Redesigning a minibinder for trehalose 6-phosphate phosphatase

The target is trehalose 6-phosphate phosphatase from Hyphomicrobiales.

Target sequence: MRADRRMIPELPPHDACLFFDVDGTLVDIAPTPDAVAVAPGLLDDLASAERLCGGALALVSGRSVAQLDRLFAPRRFTASGVHGAEFRFADGPVWTKVEPLPSTLRDEILAVARDFPASIVEDKGFSVAVHYRAAPDTGPRLRDALDSVREARGDGGLVLLPGHFVFELKRPGVDKGAAIAELMGRAPFAGRCPVFVGDDVTDLPGFAAAEARGGRAYGVGRDLPGTRGTFADPAAVRSWLGAFASRGGRPA

Starting minibinder sequence: MLSEDDRELIEEIVEYAAALMYERNGKKVPKEDVKRMRKALYENNGDIDDIFQFLMEYLEYLARR

In silico complex, binder last:
């Protein structure tokens, strides 16, 4: 399926609130999380869309708020990080929904990762992600090893979250759907029509949350359940965002 | 007939949904529930639209509860 100029309904900016996943949605997926590039003009287009929506724009990501601030520097956007574990309005303090992971768990995951030398361990504080894109065929072995860490702790304190060439151990009780619900309970998001764009199975709860609130969900790259349409790739999302941002007469 | 890409996506979604059920129950997901979900998806005669409808209804349940 291909995106067209009307994939997302014509929605007045004052009626809308915009939620974006980041990796594989706003930016292309890179071999490592640190290799991700922000395309020219994206920061300005996000800032313009945010203004047009009265501040009702947020990033909803598996990255931490600190990682998002680094990636989009010098701009800061309202964000939900680590799959809904932490939140921050653009100018406000961070608040959290779960406690950080203990350092003993991080050490156990690092020990497992030594058997997977092509993997990259990303400690997010509220979760630890192990990326295996450089050795895709190791995925099943890596999952089993991480499941063993999860099961050895034995008390429902961890969830193994699959993603695109990544496994992530996180605390229960948070996801991207809960993140959208949290933000939608607060100004400036409350009462607006949510639009959520995402590319992966971790976005499925977010699609459901947006649709349940009278909004719209869209996928990127593949047809995911619960979406009204699919952008071809992140460049198509950025093109739509640029067109949306221009509706206020702002030059590109 | 399901493509290899469709089967891979179904397995990703099954694993993700199982993770959410574990989270919501506060305990390990019963093995029978995961098996029942996977069986229902594969026995849906390979109609991808019906599989997606089932998954969407299930994920709405998880998102609202």
């Amino acid at each position: 399926m291909r995106a067209d100029r009307r994939m997302i309904p014509e929605l007045p900016p004052h009626d809308a609130c915009l939620f974006f996943d980041v990796d594989g949605t706003l930016v292309d997926i890179a071999p490592t999380p640190d290799a991700v590039a922000v395309a020219p003009g994206l920061l300005d287009d996000l800032a313009s869309a945010e203004r047009l929506c009265g501040g009702a724009l947020a990033l909803v990501s598996g990255r931490s708020v600190a990682q998002l601030d680094r990636l989009f520097a010098p701009r800061r956007f309202t964000a939900s990080g680590v799959h809904g574990a932490e939140f921050r309005f653009a100018d406000g303090p961070v608040w959290t929904k779960v406690e950080p992971l203990p350092s003993t768990l991080r050490d156990e995951i690092l020990a497992v990762a030594r058997d997977f030398p092509a993997s990259i361990v990303e400690d997010k504080g509220f979760s630890v992600a192990v990326h295996y894109r450089a050795a895709p065929d190791t995925g099943p072995r890596l999952r089993d090893a991480l499941d063993s860490v999860r099961e050895a702790r034995g008390d429902g304190g961890l969830v193994l979250l699959p993603g695109h060439f990544v496994f992530e151990l996180k605390r229960p009780g948070v996801d991207k759907g809960a993140a959208i619900a949290e933000l939608m309970g607060r100004a400036p998001f409350a009462g607006r029509c949510p639009v959520f764009v995402g590319d992966d199975v971790t976005d499925l709860p977010g699609f459901a949350a947006a649709e349940a609130r009278g909004g719209r969900a869209y996928g990127v790259g593949r047809d995911l359940p619960g979406t009204r349409g699919t952008f071809a790739d992140p460049a198509a999302v950025r093109s739509w965002l640029g067109a949306f941002a221009s509706r206020g007469g702002r030059p590109a | 007939m399901l493509s290899e890409d469709d089967r891979e996506l179904i397995e990703e979604i099954v694993e993700y949904a199982a993770a959410l059920m574990y989270e919501r129950n506060g305990k390990k997901v019963p093995k029978e529930d995961v098996k029942r979900m996977r069986k229902a998806l594969y026995e849906n005669n390979g109609d991808i639209d019906d599989i997606f409808q089932f998954l969407m209804e299930y994920l709405e349940y998880l998102a609202r509860r």

All the structures and changes in binding described here are computer predictions, not laboratory measurements.

What happens with four swaps together: L to D at position 9, I to F at position 13, Y to F at position 22 and A to I at position 63? The first three sit in the binder's first helix and the last in its third. The starting design has no reliable placement on the target, so the old residues' contacts are unknown.

Result: The mutant comes out behind in the prediction, and the starting design remains the incumbent, the best so far. The mutant cannot be placed reliably either, so no contact explains the loss.

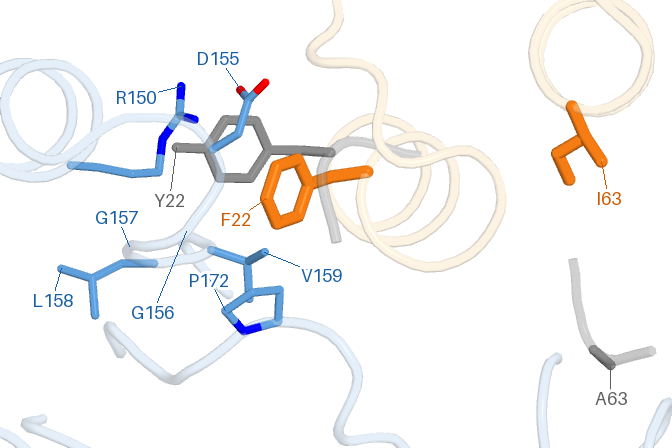
Y to F at position 22 and A to I at position 63, with old side chains in gray, new ones in orange and target residues, including R150, L158 and V159, in blue. Throughout, dashed lines are the polar contacts of just the one model drawn; the text goes by what most predictions agree on, which may be fewer bonds.

What about I to L at position 13, L to Y at position 20, P to S at position 30 and M to K at position 56? These alter two greasy residues in the first helix, a loop proline and a methionine in the third helix, none with known partners.

Result: The predicted effect is about neutral, and the incumbent stays. The binding arrangement is still uncertain, and a tie for the group says little about any one swap.

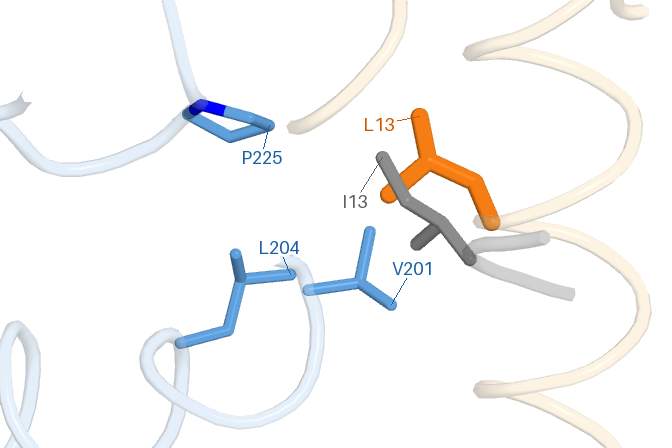
I to L at position 13, with target residues V201, L204 and P225.

How does the design respond to Y to W at position 16, E to R at position 23, R to L at position 24 and M to I at position 56? In the first helix, this enlarges a ring, reverses one charge and removes another, while position 56 stays hydrophobic.

Result: The predicted effect is negative, and the swaps are dropped. With no dependable model of the complex, the blame cannot be assigned.

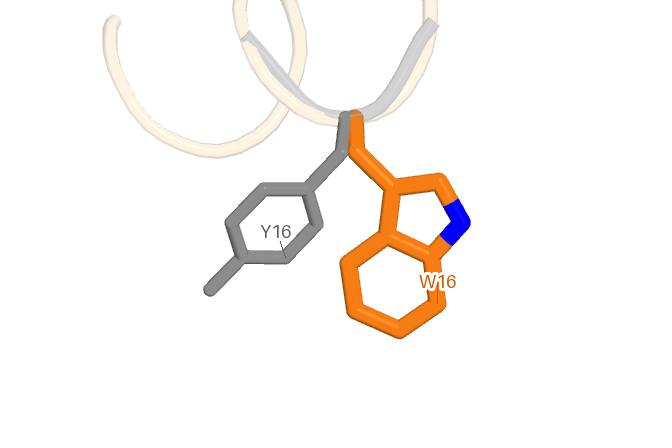
Y to W at position 16, with the old binder laid onto the new pose and no target residue near enough to draw.

What comes of L to Y at position 20, R to K at position 24, M to K at position 56 and Y to F at position 58? The first helix gains a ring and keeps its charge, while the third gains a charge and loses a hydroxyl.

Result: Mutant and incumbent come out roughly level in the prediction, so nothing is carried forward. Where the binder sits remains unresolved.

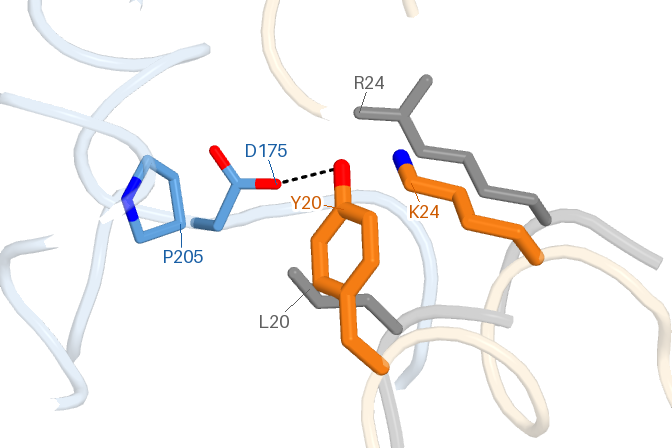
L to Y at position 20 and R to K at position 24, with target residues D175 and P205.

What does E to W at position 15 do alone? It replaces an acid in the first helix, whose contacts are unknown, with the largest aromatic side chain.

Result: This mutant comes out behind the starting design in the prediction. Its placement is too uncertain to suggest why.

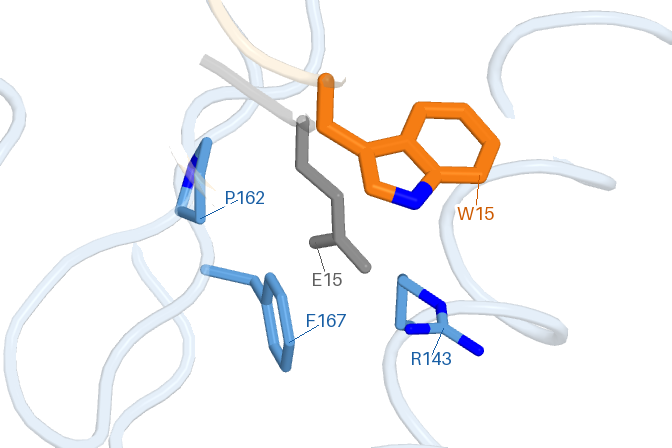
E to W at position 15, with target residues R143, P162 and F167.

How about E to K at position 12, E to R at position 15, K to M at position 28 and L to F at position 59? Two acids in the first helix turn basic, a loop loses a charge and the third helix gains a ring.

Result: The predicted effect is negative, and the incumbent holds. The charge reversals could be responsible, but there are no trustworthy contacts to check that against.

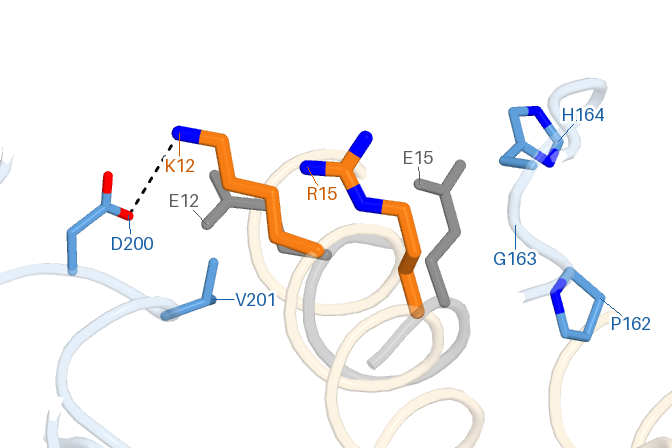
E to K at position 12 and E to R at position 15, with the old binder laid onto the new pose near target residues including P162, H164 and D200.

What follows from D to R at position 6? Near the start of the first helix, a short acid with no known partner gives way to a long, positively charged side chain.

Result: The mutant comes out ahead in the prediction and becomes the incumbent, now with a definite position on the target. R6 itself makes no consistent contact, so the cause is unclear. The target's acidic D223 lies nearby, and replacing a like charge with an opposite one may ease the approach.

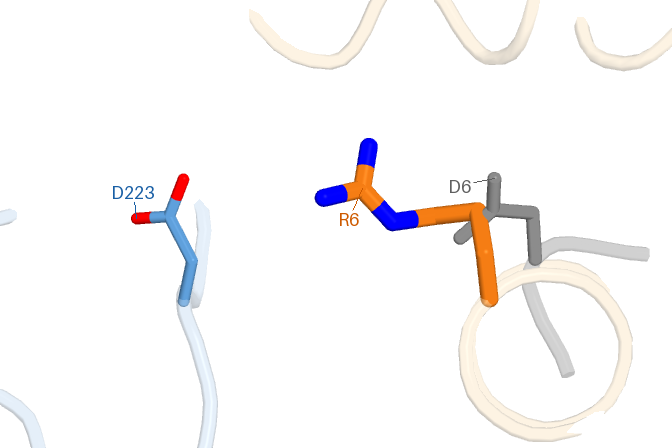
D to R at position 6, with target residue D223.

What is the effect of E to F at position 15? In the new incumbent, this glutamate rests against the target's P162, and the swap trades its charge for a flat, nonpolar ring.

Result: The predicted effect is negative, and the swap is discarded. Aromatic rings often pair well with proline, but this mutant loses its clear placement, leaving no contacts to interpret.

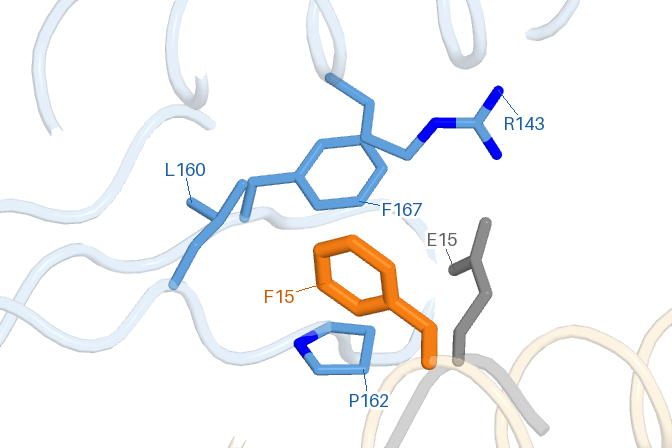
E to F at position 15, with target residues R143, L160, P162 and F167.

Next door, what does Y to R at position 16 do? The tyrosine lies against the target's L161, V201, T202 and P205. Arginine offers similar reach with a flexible, charged side chain.

Result: The mutant comes out far behind in the prediction and can no longer be placed with confidence, so Y16 stays. This patch is mostly nonpolar, and it probably favors a ring over a charge that is costly to bury.

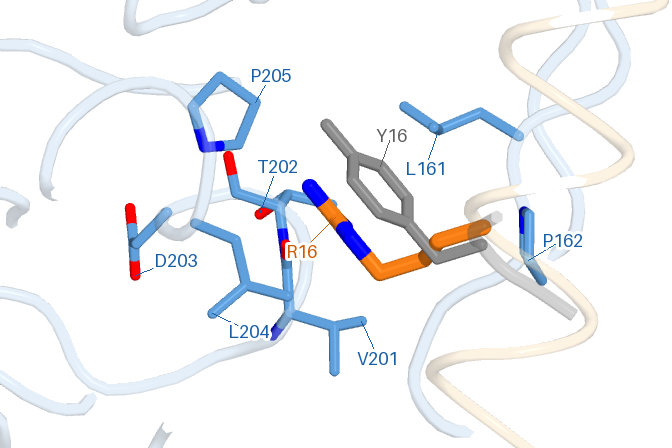
Y to R at position 16, with the mutant laid onto the earlier pose near target residues including L161, V201 and P205.

What happens with I to L at position 13 by itself? The isoleucine, in the first helix, touches the target's P225. Leucine is the same size but branches one carbon farther from the backbone.

Result: The predicted effect is large and positive, making this the incumbent. L13 still touches P225, but contacts shift elsewhere. The binder's Y16 trades the target's T202 for L204, and the binder's D49 gains a hydrogen bond to the target backbone at G226, while binder F52 leaves A208 and G226. Leucine may suit the helix better and let the interface settle differently. The same swap was part of an earlier tie, where its companions or the absence of R6 may have masked its value.

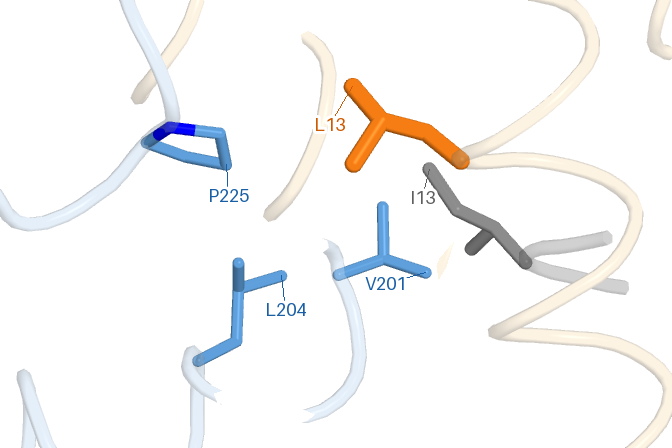
I to L at position 13, with target residues V201, L204 and P225.

How does Y to W at position 16 fare alone? The tyrosine now contacts the target's V201, L204 and P205, and tryptophan brings a broader ring system.

Result: The prediction is essentially unchanged, so tyrosine stays. W16 touches V201 and L204 and hydrogen bonds to the V201 backbone, but it gives up P205, and the binder's L13 loses the target's P225. The gains and losses plausibly cancel.

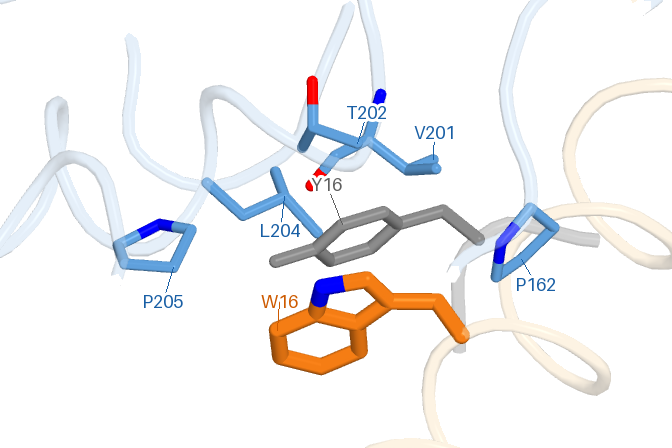
Y to W at position 16, with target residues including V201, L204 and P205.

What about pairing E to W at position 15 with I to A at position 51? In the current incumbent, neither the glutamate in the first helix nor the isoleucine in the third keeps a lasting contact with the target.

Result: The pair comes out ahead in the prediction, and both swaps are kept. W15 lies against the target's R143 and P162, while A51 has no regular partner. The binder's L9 also reaches target L224, and its E12 and L13 reach target V201. Tryptophan looks the likelier contributor, since its broad face suits both arginine and proline, though the swaps are not separated here. It came out behind in the starting design, so it may need a binder that is already well seated.

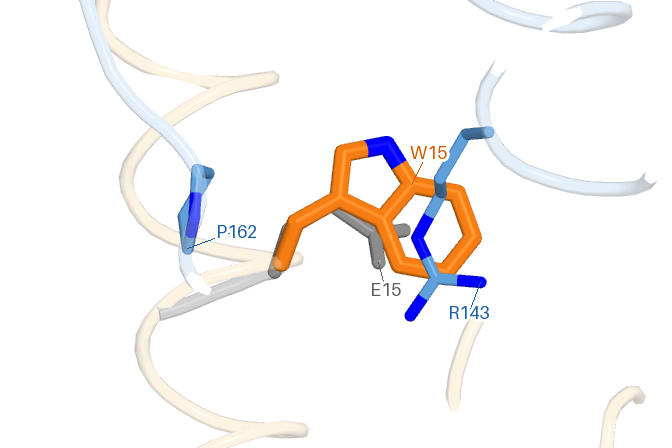
E to W at position 15, with the old binder laid onto the new pose beside target residues R143 and P162.

What do Y to F at position 16 and L to M at position 41 do together? The tyrosine at this stage touches the target's L204 and P205, while L41, in the second helix, has no stable target contact.

Result: The predicted effect is close to nil, and neither swap is kept. F16 holds both contacts and adds V201, and M41 picks up none. This suggests that the tyrosine's hydroxyl is dispensable.

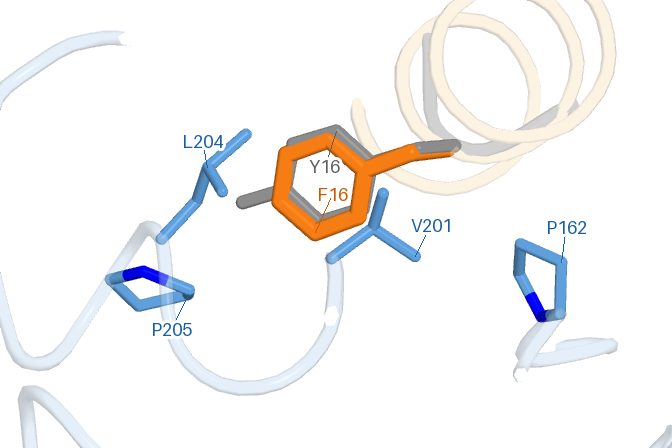
Y to F at position 16, with target residues P162, V201, L204 and P205.

What does Y to L at position 22 change? This tyrosine, late in the first helix, only grazes the target's R150, L158 and V159. Leucine is shorter and has no ring.

Result: The predicted effect is strongly negative, and the swap is rejected. The mutant's position on the target becomes uncertain. Such light contacts do not readily explain the loss, although the ring may brace this end of the helix against R150 or support the binder's own fold.

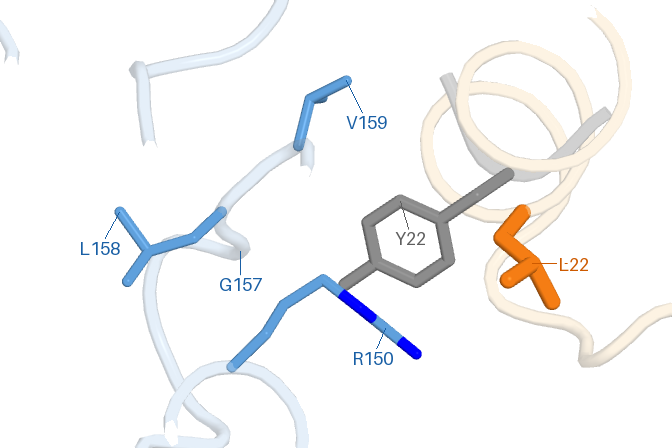
Y to L at position 22, with the mutant laid onto the earlier pose near target residues R150, G157, L158 and V159.

One helical turn back, how does A to W at position 18 play out? The small alanine just brushes the target's R143, and tryptophan adds considerable surface.

Result: This mutant comes out far behind in the prediction and is set aside. W18 does reach the target's D147, but an acid is a poor partner for a large hydrophobic ring, and the bulk may disturb the helix's fit.

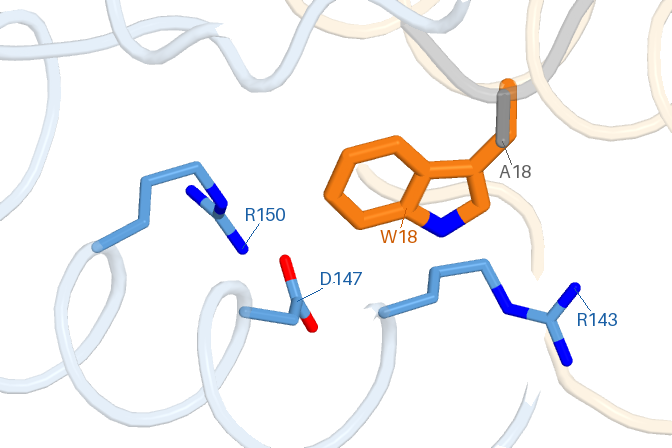
A to W at position 18, with target residues R143, D147 and R150.

What results from Y to F at position 16, A to E at position 18, N to G at position 45 and Y to A at position 61? Y16 rests on the target's L204 and P205, and A18 lightly meets its R143. Neither N45, in a loop, nor Y61, in the third helix, engages the target consistently.

Result: The predicted effect is positive, and all four swaps are kept. E18 forms a salt bridge with R143 and F16 adds V201, while G45 and A61 find no firm partners. The binder's R6 now pairs with target D223, and its W15 extends to target P140 and F167, though L13 loses V201. Since F16 was earlier part of a tie, the charge pairing at position 18 is an appealing explanation, but no mutant isolates it.

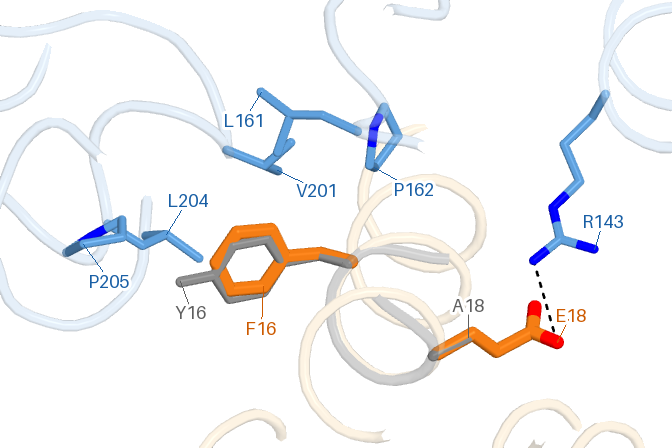
Y to F at position 16 and A to E at position 18, with target residues including R143, V201, L204 and P205.

This last mutant is the best overall and comes out far ahead of the starting design in the prediction. It carries R6, L13, W15, F16, E18, G45, A51 and A61, and its interface is modelled with confidence.

Final sequence: MLSEDRRELIEELVWFAEALMYERNGKKVPKEDVKRMRKALYENGGDIDDAFQFLMEYLEALARR

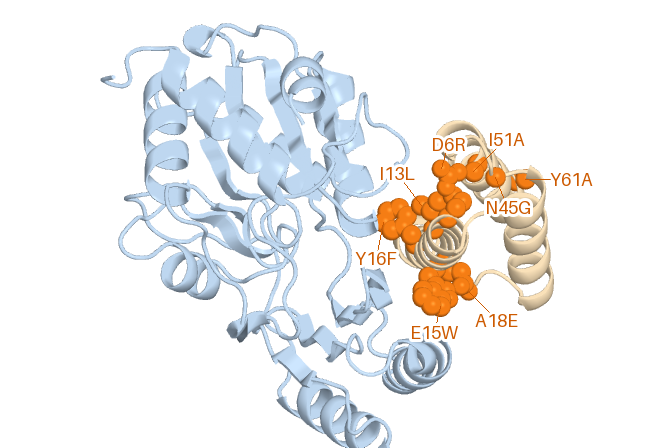
The whole final complex, with the target in pale blue, the binder in pale orange and side chains that differ from the start as orange spheres.

Against this target, the predictions favor a hydrophobic core of contacts led by the binder's first helix: leucine at position 13 against target P225, an aromatic ring at 16 against V201, L204 and P205, and, once the binder is seated, tryptophan at 15 against R143 and P162. The binder's L9, I48 and F52 extend this surface around the target's L224 and P225.

Around that core, they favor complementary charges. Binder R6 pairs with target D223, E12 with R222, E18 with R143, E23 with K170, and K28 with D147 and E151, while binder D49 bonds to the target backbone. Of these, only R6 was tested alone. The predictions argue most strongly against arginine at position 16, tryptophan's bulk at 18, and trading the tyrosine at 22 for leucine.